# Refining an antibody Fv against a MarR-type helix-turn-helix protein

The target is an HTH marR-type domain-containing protein from Micrococcales, possibly a single domain of it.

Target sequence: MRLLDALVAASDALSVSEIAEAVGVDQPRASRLVQQSTQMGLVAREPDPDDARRTRVRLTPEGEKLISSFRGRRRDAVRSALESFTEAERADLARLLAKFAEAWPRD

Starting Fv: VH: QVQLQESGPGLVKPSQTLSLTCSFSGFSSSTSYDIFGWIRQPSGKGLEWLAHIYSDDDTDYNPSLKSRLTISKDTSKNQVSLKITSVTAADTAVYFCARADEDTNFFFSWGQGTLVTVSS VL: DIQMTQSTSSLSASVGDRVTITCRASQSINNELNWYQQKPGKAVKLLIYWASYLESGVPSRFSGSGSGTDYTLTISSLQQEDFATYFCQQTFSNPYTFGQGTKLEIK

Folding the sequences together gives this model.
Amino acid sequence: MRLLDALVAASDALSVSEIAEAVGVDQPRASRLVQQSTQMGLVAREPDPDDARRTRVRLTPEGEKLISSFRGRRRDAVRSALESFTEAERADLARLLAKFAEAWPRD
Amino acid sequence: QVQLQESGPGLVKPSQTLSLTCSFSGFSSSTSYDIFGWIRQPSGKGLEWLAHIYSDDDTDYNPSLKSRLTISKDTSKNQVSLKITSVTAADTAVYFCARADEDTNFFFSWGQGTLVTVSS
Amino acid sequence: DIQMTQSTSSLSASVGDRVTITCRASQSINNELNWYQQKPGKAVKLLIYWASYLESGVPSRFSGSGSGTDYTLTISSLQQEDFATYFCQQTFSNPYTFGQGTKLEIK
Repeated sequence: MRLLDALVAASDALSVSEIAEAVGVDQPRASRLVQQSTQMGLVAREPDPDDARRTRVRLTPEGEKLISSFRGRRRDAVRSALESFTEAERADLARLLAKFAEAWPRD
Repeated sequence: QVQLQESGPGLVKPSQTLSLTCSFSGFSSSTSYDIFGWIRQPSGKGLEWLAHIYSDDDTDYNPSLKSRLTISKDTSKNQVSLKITSVTAADTAVYFCARADEDTNFFFSWGQGTLVTVSS
Repeated sequence: DIQMTQSTSSLSASVGDRVTITCRASQSINNELNWYQQKPGKAVKLLIYWASYLESGVPSRFSGSGSGTDYTLTISSLQQEDFATYFCQQTFSNPYTFGQGTKLEIK
């Protein structure tokens, strides 16, 4: 999922080293993650336009659908949960979630 | 240029373990992320991919042979090794080692190959 | 497993001929198709990667084309040193399978 999020955020193909940085893993692990995601049909490899011996990675239509579906369902669930919150409570929640996300360990 | 040289026993008896070594030389800092692999060519047949080993020593195997294959790397000796257990005549082949970039799965550099015959 | 089929196992040609060698994948491989040249007693040589990109040092008379499942290697004017066996390989999915080879012989 972090790979798909990184590709959505970039809105374009990323190199394997750019994926490694965005996901927070070393390059060999990023390469294997790309290989697994390609075999699942979620991303596609393409030659780097500056050096065809290097690889860039792009979301497939299936990968785009998957990440959009997860984001949509999560957004709707959050909206429903927030219906009982005041505006002040929503602001406090947003601040606390940002603090929590910043503190969350990355793999 | 990185050069690859296979070394093997030549002749192995059935049911024994076949051990192969690939020595590599001519390294620079640009090769730190290379993948090394083994490919074989049985007599009268095409090429068959066997295994890869990555720069962090993780491995991939051909699923049809996985239970009998072990690939390993000793960077202090500049060597990649392949073992095949319980060999039969079907394992008679020329064995190649080869090198690919971590970003790609195509082999841009190959050794010359070493013949291994499995025979009683 | 993705099967790679080279329908012609042996092909006879003369120096100066235009030669086409074909390769078919059992499913779409998104141009992750490589061509190799093998001569007896010599290291195998990469010719083409990503279906159509020429490896450094390979003569420009070699070219590759195709997409999806159908790929070709073309030698525009055959030279004496081009008599060899040619293999295609897919690198889309493990196991990274090869075609059975096409042996190009002098007529």

Numbering runs sequentially along each chain rather than by an antibody scheme. H: and L: mark the binder's heavy and light chains, and unprefixed residues belong to the target.

The site spans helical residues (V16, Q27, P28, R29, S31, R32, Q35, T38, Q39), strand residues (A44 to P47, T55) and loop residues (D26, A52 to R54). It is rich in arginine, which offers both a positive charge and a long side chain to pack against. All structures and effects on binding described here come from computation, not experiment. Each trial mutates the best design so far, called the template.

## Trial 1: H:Y54->F + L:T91->S

H:Y54, in CDR-H2, lies against R32 and hydrogen-bonds to Q35, while L:T91, in CDR-L3, only grazes R45. The pair gives a predicted gain, and both mutations enter the template.

H:F54 keeps the R32 contact but has no hydroxyl for Q35, and L:S91 remains marginal. These contacts do not explain the gain, and neither mutation can be credited alone.

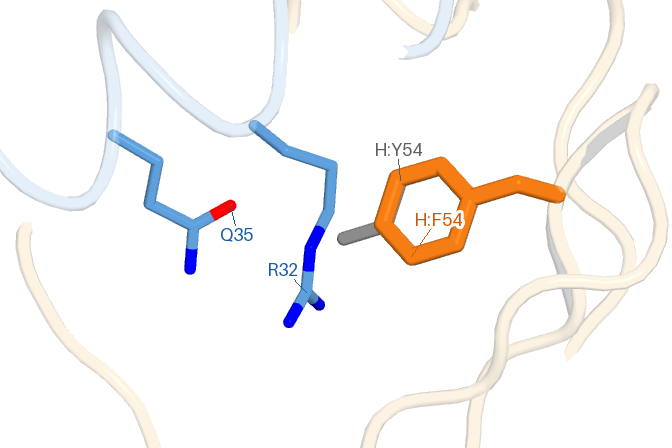
H:Y54->F beside R32 and Q35, with the old side chain in gray, the new one in orange and target residues in blue. Dashes in these pictures mark polar contacts in a single prediction; the discussion ignores those that don't recur across predictions.

## Trial 2: H:D101->G

In the template, H:D101 of CDR-H3 only brushes R53 and R54. The modelled interface holds level, and the template stays.

Glycine makes no lasting contact. Nearby, H:D103 loses its salt bridge to R54, while H:Y33 gains packing against P28. The aspartate at H:101 appears dispensable.

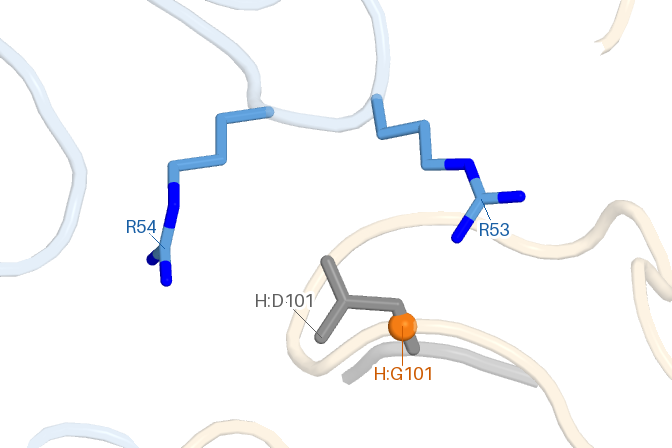
H:D101->G near R53 and R54.

## Trial 3: H:E102->T

H:E102, in CDR-H3, rests on P28 and hydrogen-bonds to S31 through its backbone. The modelled interface improves, so threonine is carried forward.

H:T102 retains the S31 bond and packs against Q27 instead, and H:D103 gains a hydrogen bond to the T55 backbone. A compact side chain may help the loop settle against this helix.

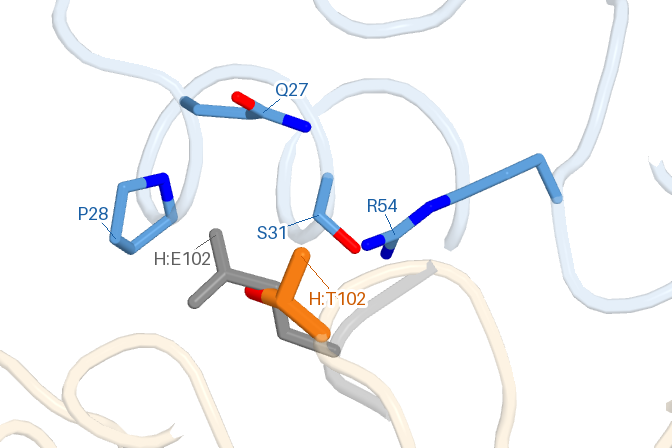
H:E102->T with Q27, P28, S31 and R54.

## Trial 4: H:F106->D

The ring of H:F106, in CDR-H3, lies against R53. The result is a predicted loss, and phenylalanine stays.

Aspartate forms a salt bridge with R53, and H:T104 also engages that arginine. However, H:F108 loses its R53 packing and L:W50 its bond to the A52 backbone. R53 already has an acidic partner in L:E55, so aromatic cover is probably worth more than another charge.

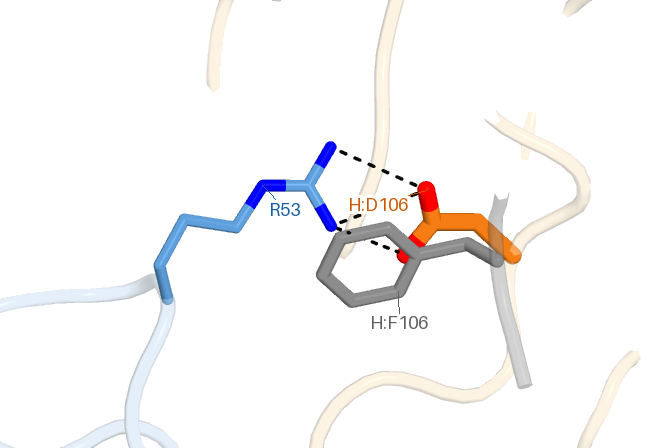
H:F106->D beside R53.

## Trial 5: H:F54->E

H:F54 sits against R32. With glutamate the modelled interface deteriorates sharply, and the mutation is dropped.

H:E54 preserves the packing and adds a salt bridge to R32, so the contacts do not account for the loss. One possibility is that its charge is poorly placed among the aspartates of CDR-H2.

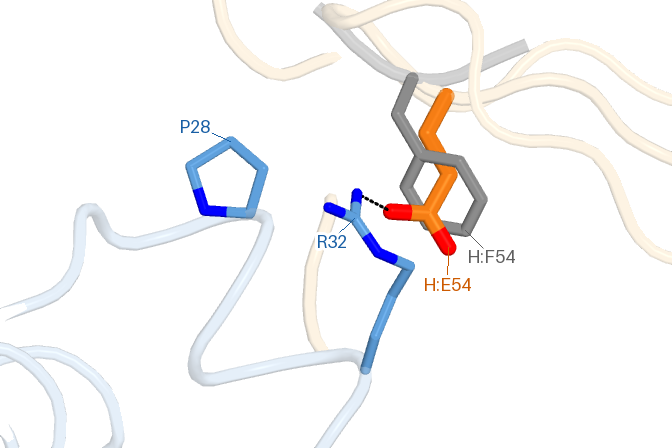
H:F54->E near P28 and R32.

## Trial 6: L:N94->L

L:N94, in CDR-L3, makes only glancing contact with Q35 and Q39. A large predicted gain follows, and leucine joins the template.

L:L94 packs against Q35, and its backbone hydrogen-bonds to Q39. CDR-H3 also adjusts: H:T102 now bonds to Q27 and packs against S31, while H:D103 leaves V16 and pairs backbone to backbone with T55. Leucine likely covers the nonpolar stem of Q35 better than asparagine does, seating CDR-L3 on the helix.

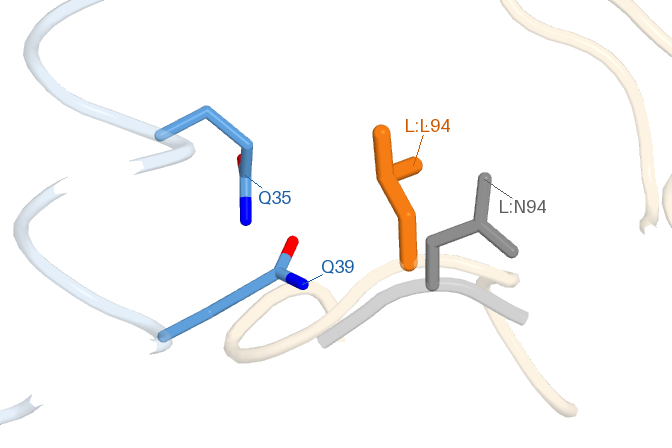
L:N94->L with Q35 and Q39.

## Trial 7: H:F54->Y + H:T102->D

H:F54 now touches P28 and R32, while H:T102 bonds to Q27 and rests on S31. The prediction hardly moves, and neither mutation is kept.

Tyrosine retains the R32 contact, and aspartate packs against and bonds to both Q27 and S31. A short polar residue may be enough at H:102, though the two mutations could offset each other.

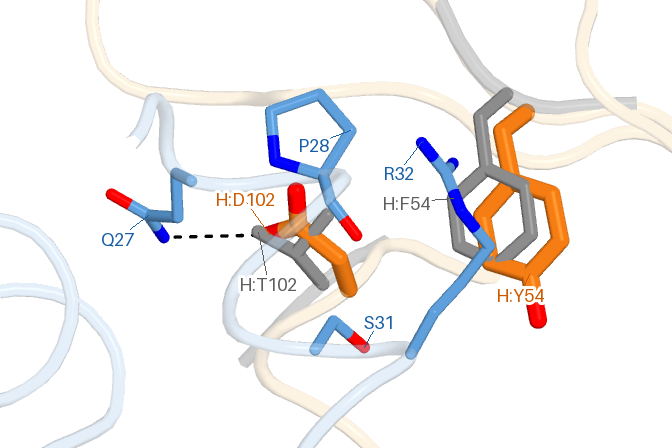
H:F54->Y + H:T102->D among Q27, P28, S31 and R32.

## Trial 8: H:D57->G + L:L94->N

H:D57, in CDR-H2, has no persistent target contact, whereas L:L94 engages Q35 and Q39. Together the mutations bring a predicted loss and are discarded.

Glycine also stays clear of the target, and asparagine gives up the Q35 packing and Q39 bond. H:T102 loses its bond to Q27, and H:D60 its salt bridge to R32. Trial 6 points to leucine's removal as the likely cause, but the glycine's share is unknown.

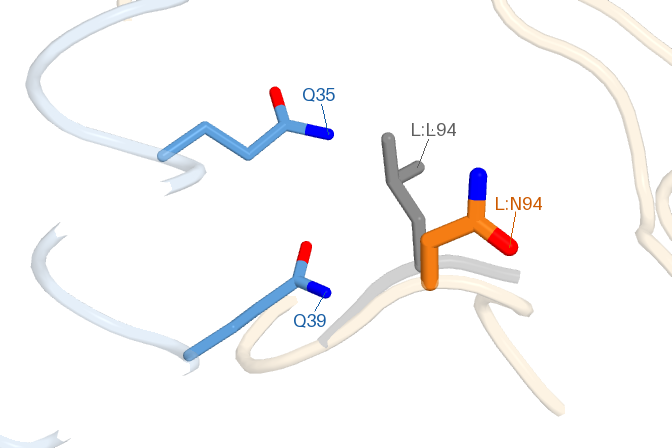
L:L94->N beside Q35 and Q39.

## Trial 9: L:F92->Y

L:F92, in CDR-L3, leans on T38, and its backbone bonds to Q35 and R45. There is no clear predicted change, so the template stands.

Tyrosine reproduces these contacts. They rely on the ring and backbone, which presumably leaves the added hydroxyl little to do.

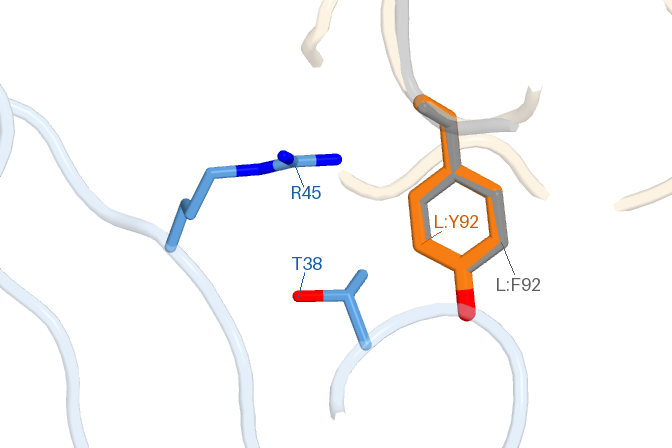
L:F92->Y with T38 and R45.

## Trial 10: L:Y53->T

L:Y53, in CDR-L2, covers P47 and A52. The modelled interface fares about the same, and tyrosine remains.

Threonine scarcely reaches A52, while H:Y33 picks up P28 elsewhere. The ring's packing seems either minor or easily compensated.

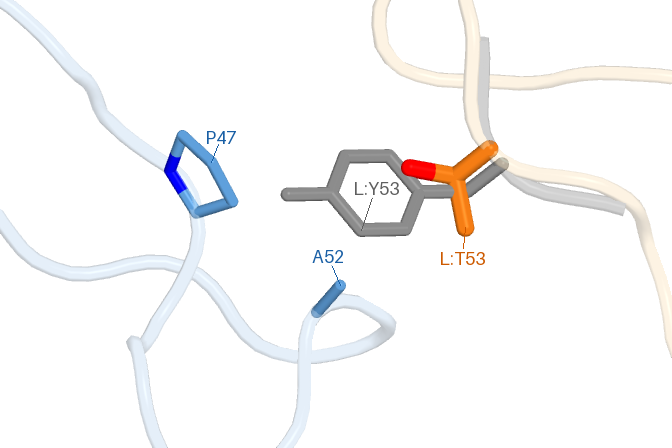
L:Y53->T near P47 and A52.

## Trial 11: H:D103->E + L:S91->D

H:D103, in CDR-H3, forms a salt bridge with R54 and holds T55 through its backbone. The backbone of L:S91 bonds to R45. Neither a gain nor a loss is predicted, and the pair is not adopted.

Both new residues preserve these interactions, and the longer glutamate also packs against R54 and hydrogen-bonds to S17. Added polar contacts may only repay the cost of taking charged groups out of water.

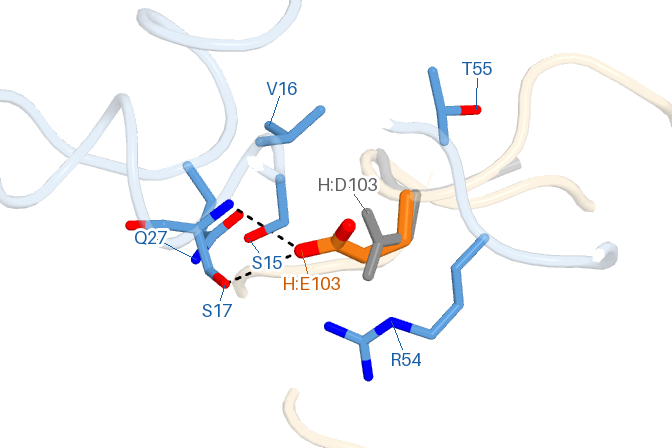
H:D103->E with S15, V16, S17, Q27, R54 and T55.

## Trial 12: L:E32->Q

L:E32, in CDR-L1, lies along R45 and forms a salt bridge with it. The prediction is essentially unchanged, and the template keeps glutamate.

Glutamine maintains the packing without the salt bridge, and the backbone bonds from L:S91 and L:F92 to R45 also disappear. Charge pairing at R45 therefore seems optional.

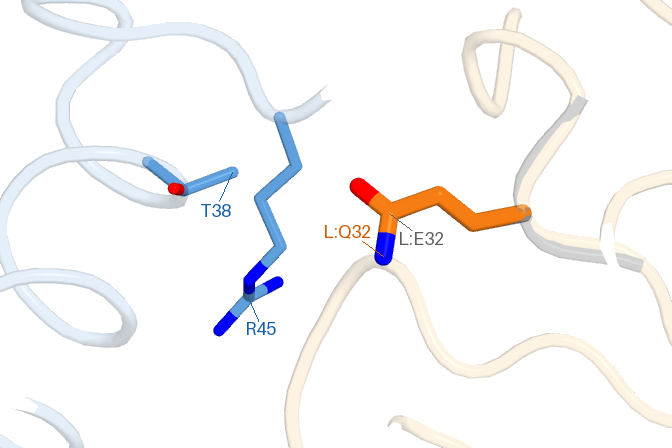
L:E32->Q beside T38 and R45.

## Trial 13: H:F54->Y + H:T104->S

H:F54 contacts P28 and R32, and H:T104, in CDR-H3, skims R53 and T55. The modelled interface stays level, so neither mutation carries forward.

Both replacements mirror the old contacts. As in trial 7, tyrosine looks acceptable at H:54, which cautions against attributing the gain in trial 1 to removal of its hydroxyl.

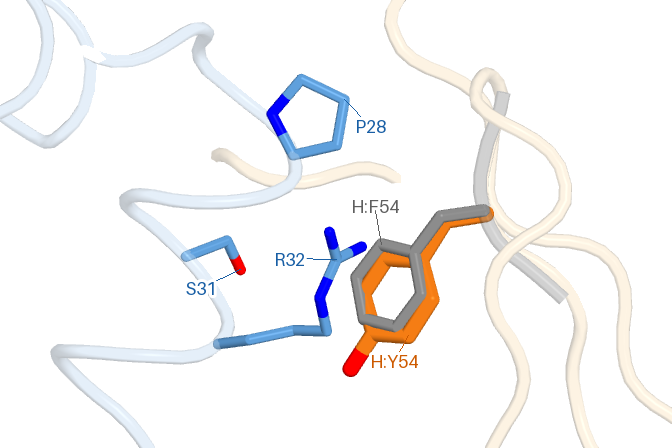
H:F54->Y with P28, S31 and R32.

## Trial 14: H:F54->D

The H:F54 ring again starts against P28 and R32. No appreciable change is predicted, and the template is retained.

Aspartate makes only faint contact with either, and H:D58 loses its R32 salt bridge. New contacts from H:Y33, H:D103 and L:W50 may compensate. Negative charge alone thus cannot explain trial 5, where glutamate's longer reach or the earlier template may matter.

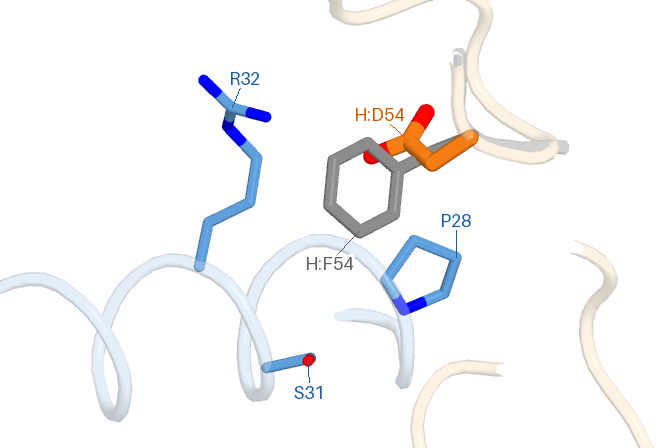
H:F54->D near P28, S31 and R32.

## Trial 15: H:Y33->S

H:Y33, in CDR-H1, rests against Q27. The modelled interface neither improves nor deteriorates, and tyrosine is kept.

Serine is almost out of reach of Q27, which suggests that the ring contributes little.

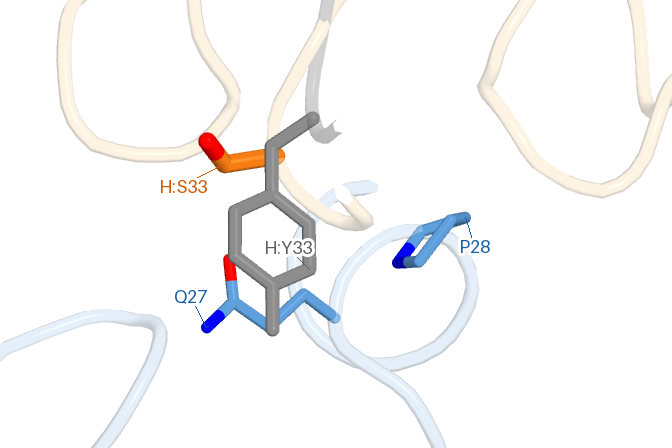
H:Y33->S beside Q27 and P28.

## Final design

The best design is the template from trial 6, carrying H:Y54->F + H:E102->T + L:T91->S + L:N94->L. It shows a large predicted gain over the start, and its interface is modelled with confidence.

Final Fv: VH: QVQLQESGPGLVKPSQTLSLTCSFSGFSSSTSYDIFGWIRQPSGKGLEWLAHIFSDDDTDYNPSLKSRLTISKDTSKNQVSLKITSVTAADTAVYFCARADTDTNFFFSWGQGTLVTVSS VL: DIQMTQSTSSLSASVGDRVTITCRASQSINNELNWYQQKPGKAVKLLIYWASYLESGVPSRFSGSGSGTDYTLTISSLQQEDFATYFCQQSFSLPYTFGQGTKLEIK

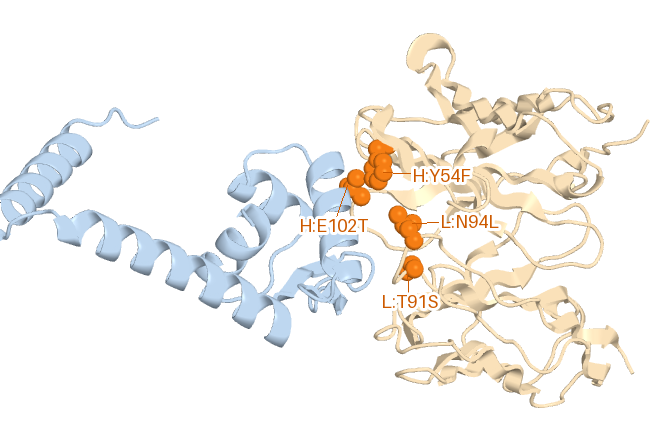
The final complex, with the target in pale blue, the binder in pale orange and side chains that differ from the start as orange spheres.

## What this target wants from a binder

The predictions most clearly favor leucine at L:94, with its nonpolar side chain against Q35 and its backbone bonded to Q39. They also favor a short polar residue such as threonine at H:102, beside Q27 and S31, and an aromatic ring at H:106 over R53.

Around these, acidic residues meet arginines: H:D58 and H:D60 pair with R32, H:D103 with R54, and L:E55 with R53. No trial directly replaces those acids with neutral residues. Phenylalanine and tyrosine both suit L:92 and apparently H:54, while the rings at H:33 and L:53 and the charges at H:101 and L:32 are individually dispensable in the models.

The predictions argue against glutamate at H:54, aspartate at H:106 and asparagine at L:94. Despite the site's positive charge, trading an aromatic ring for a new salt bridge to arginine lowers predicted binding in both cases where it happens.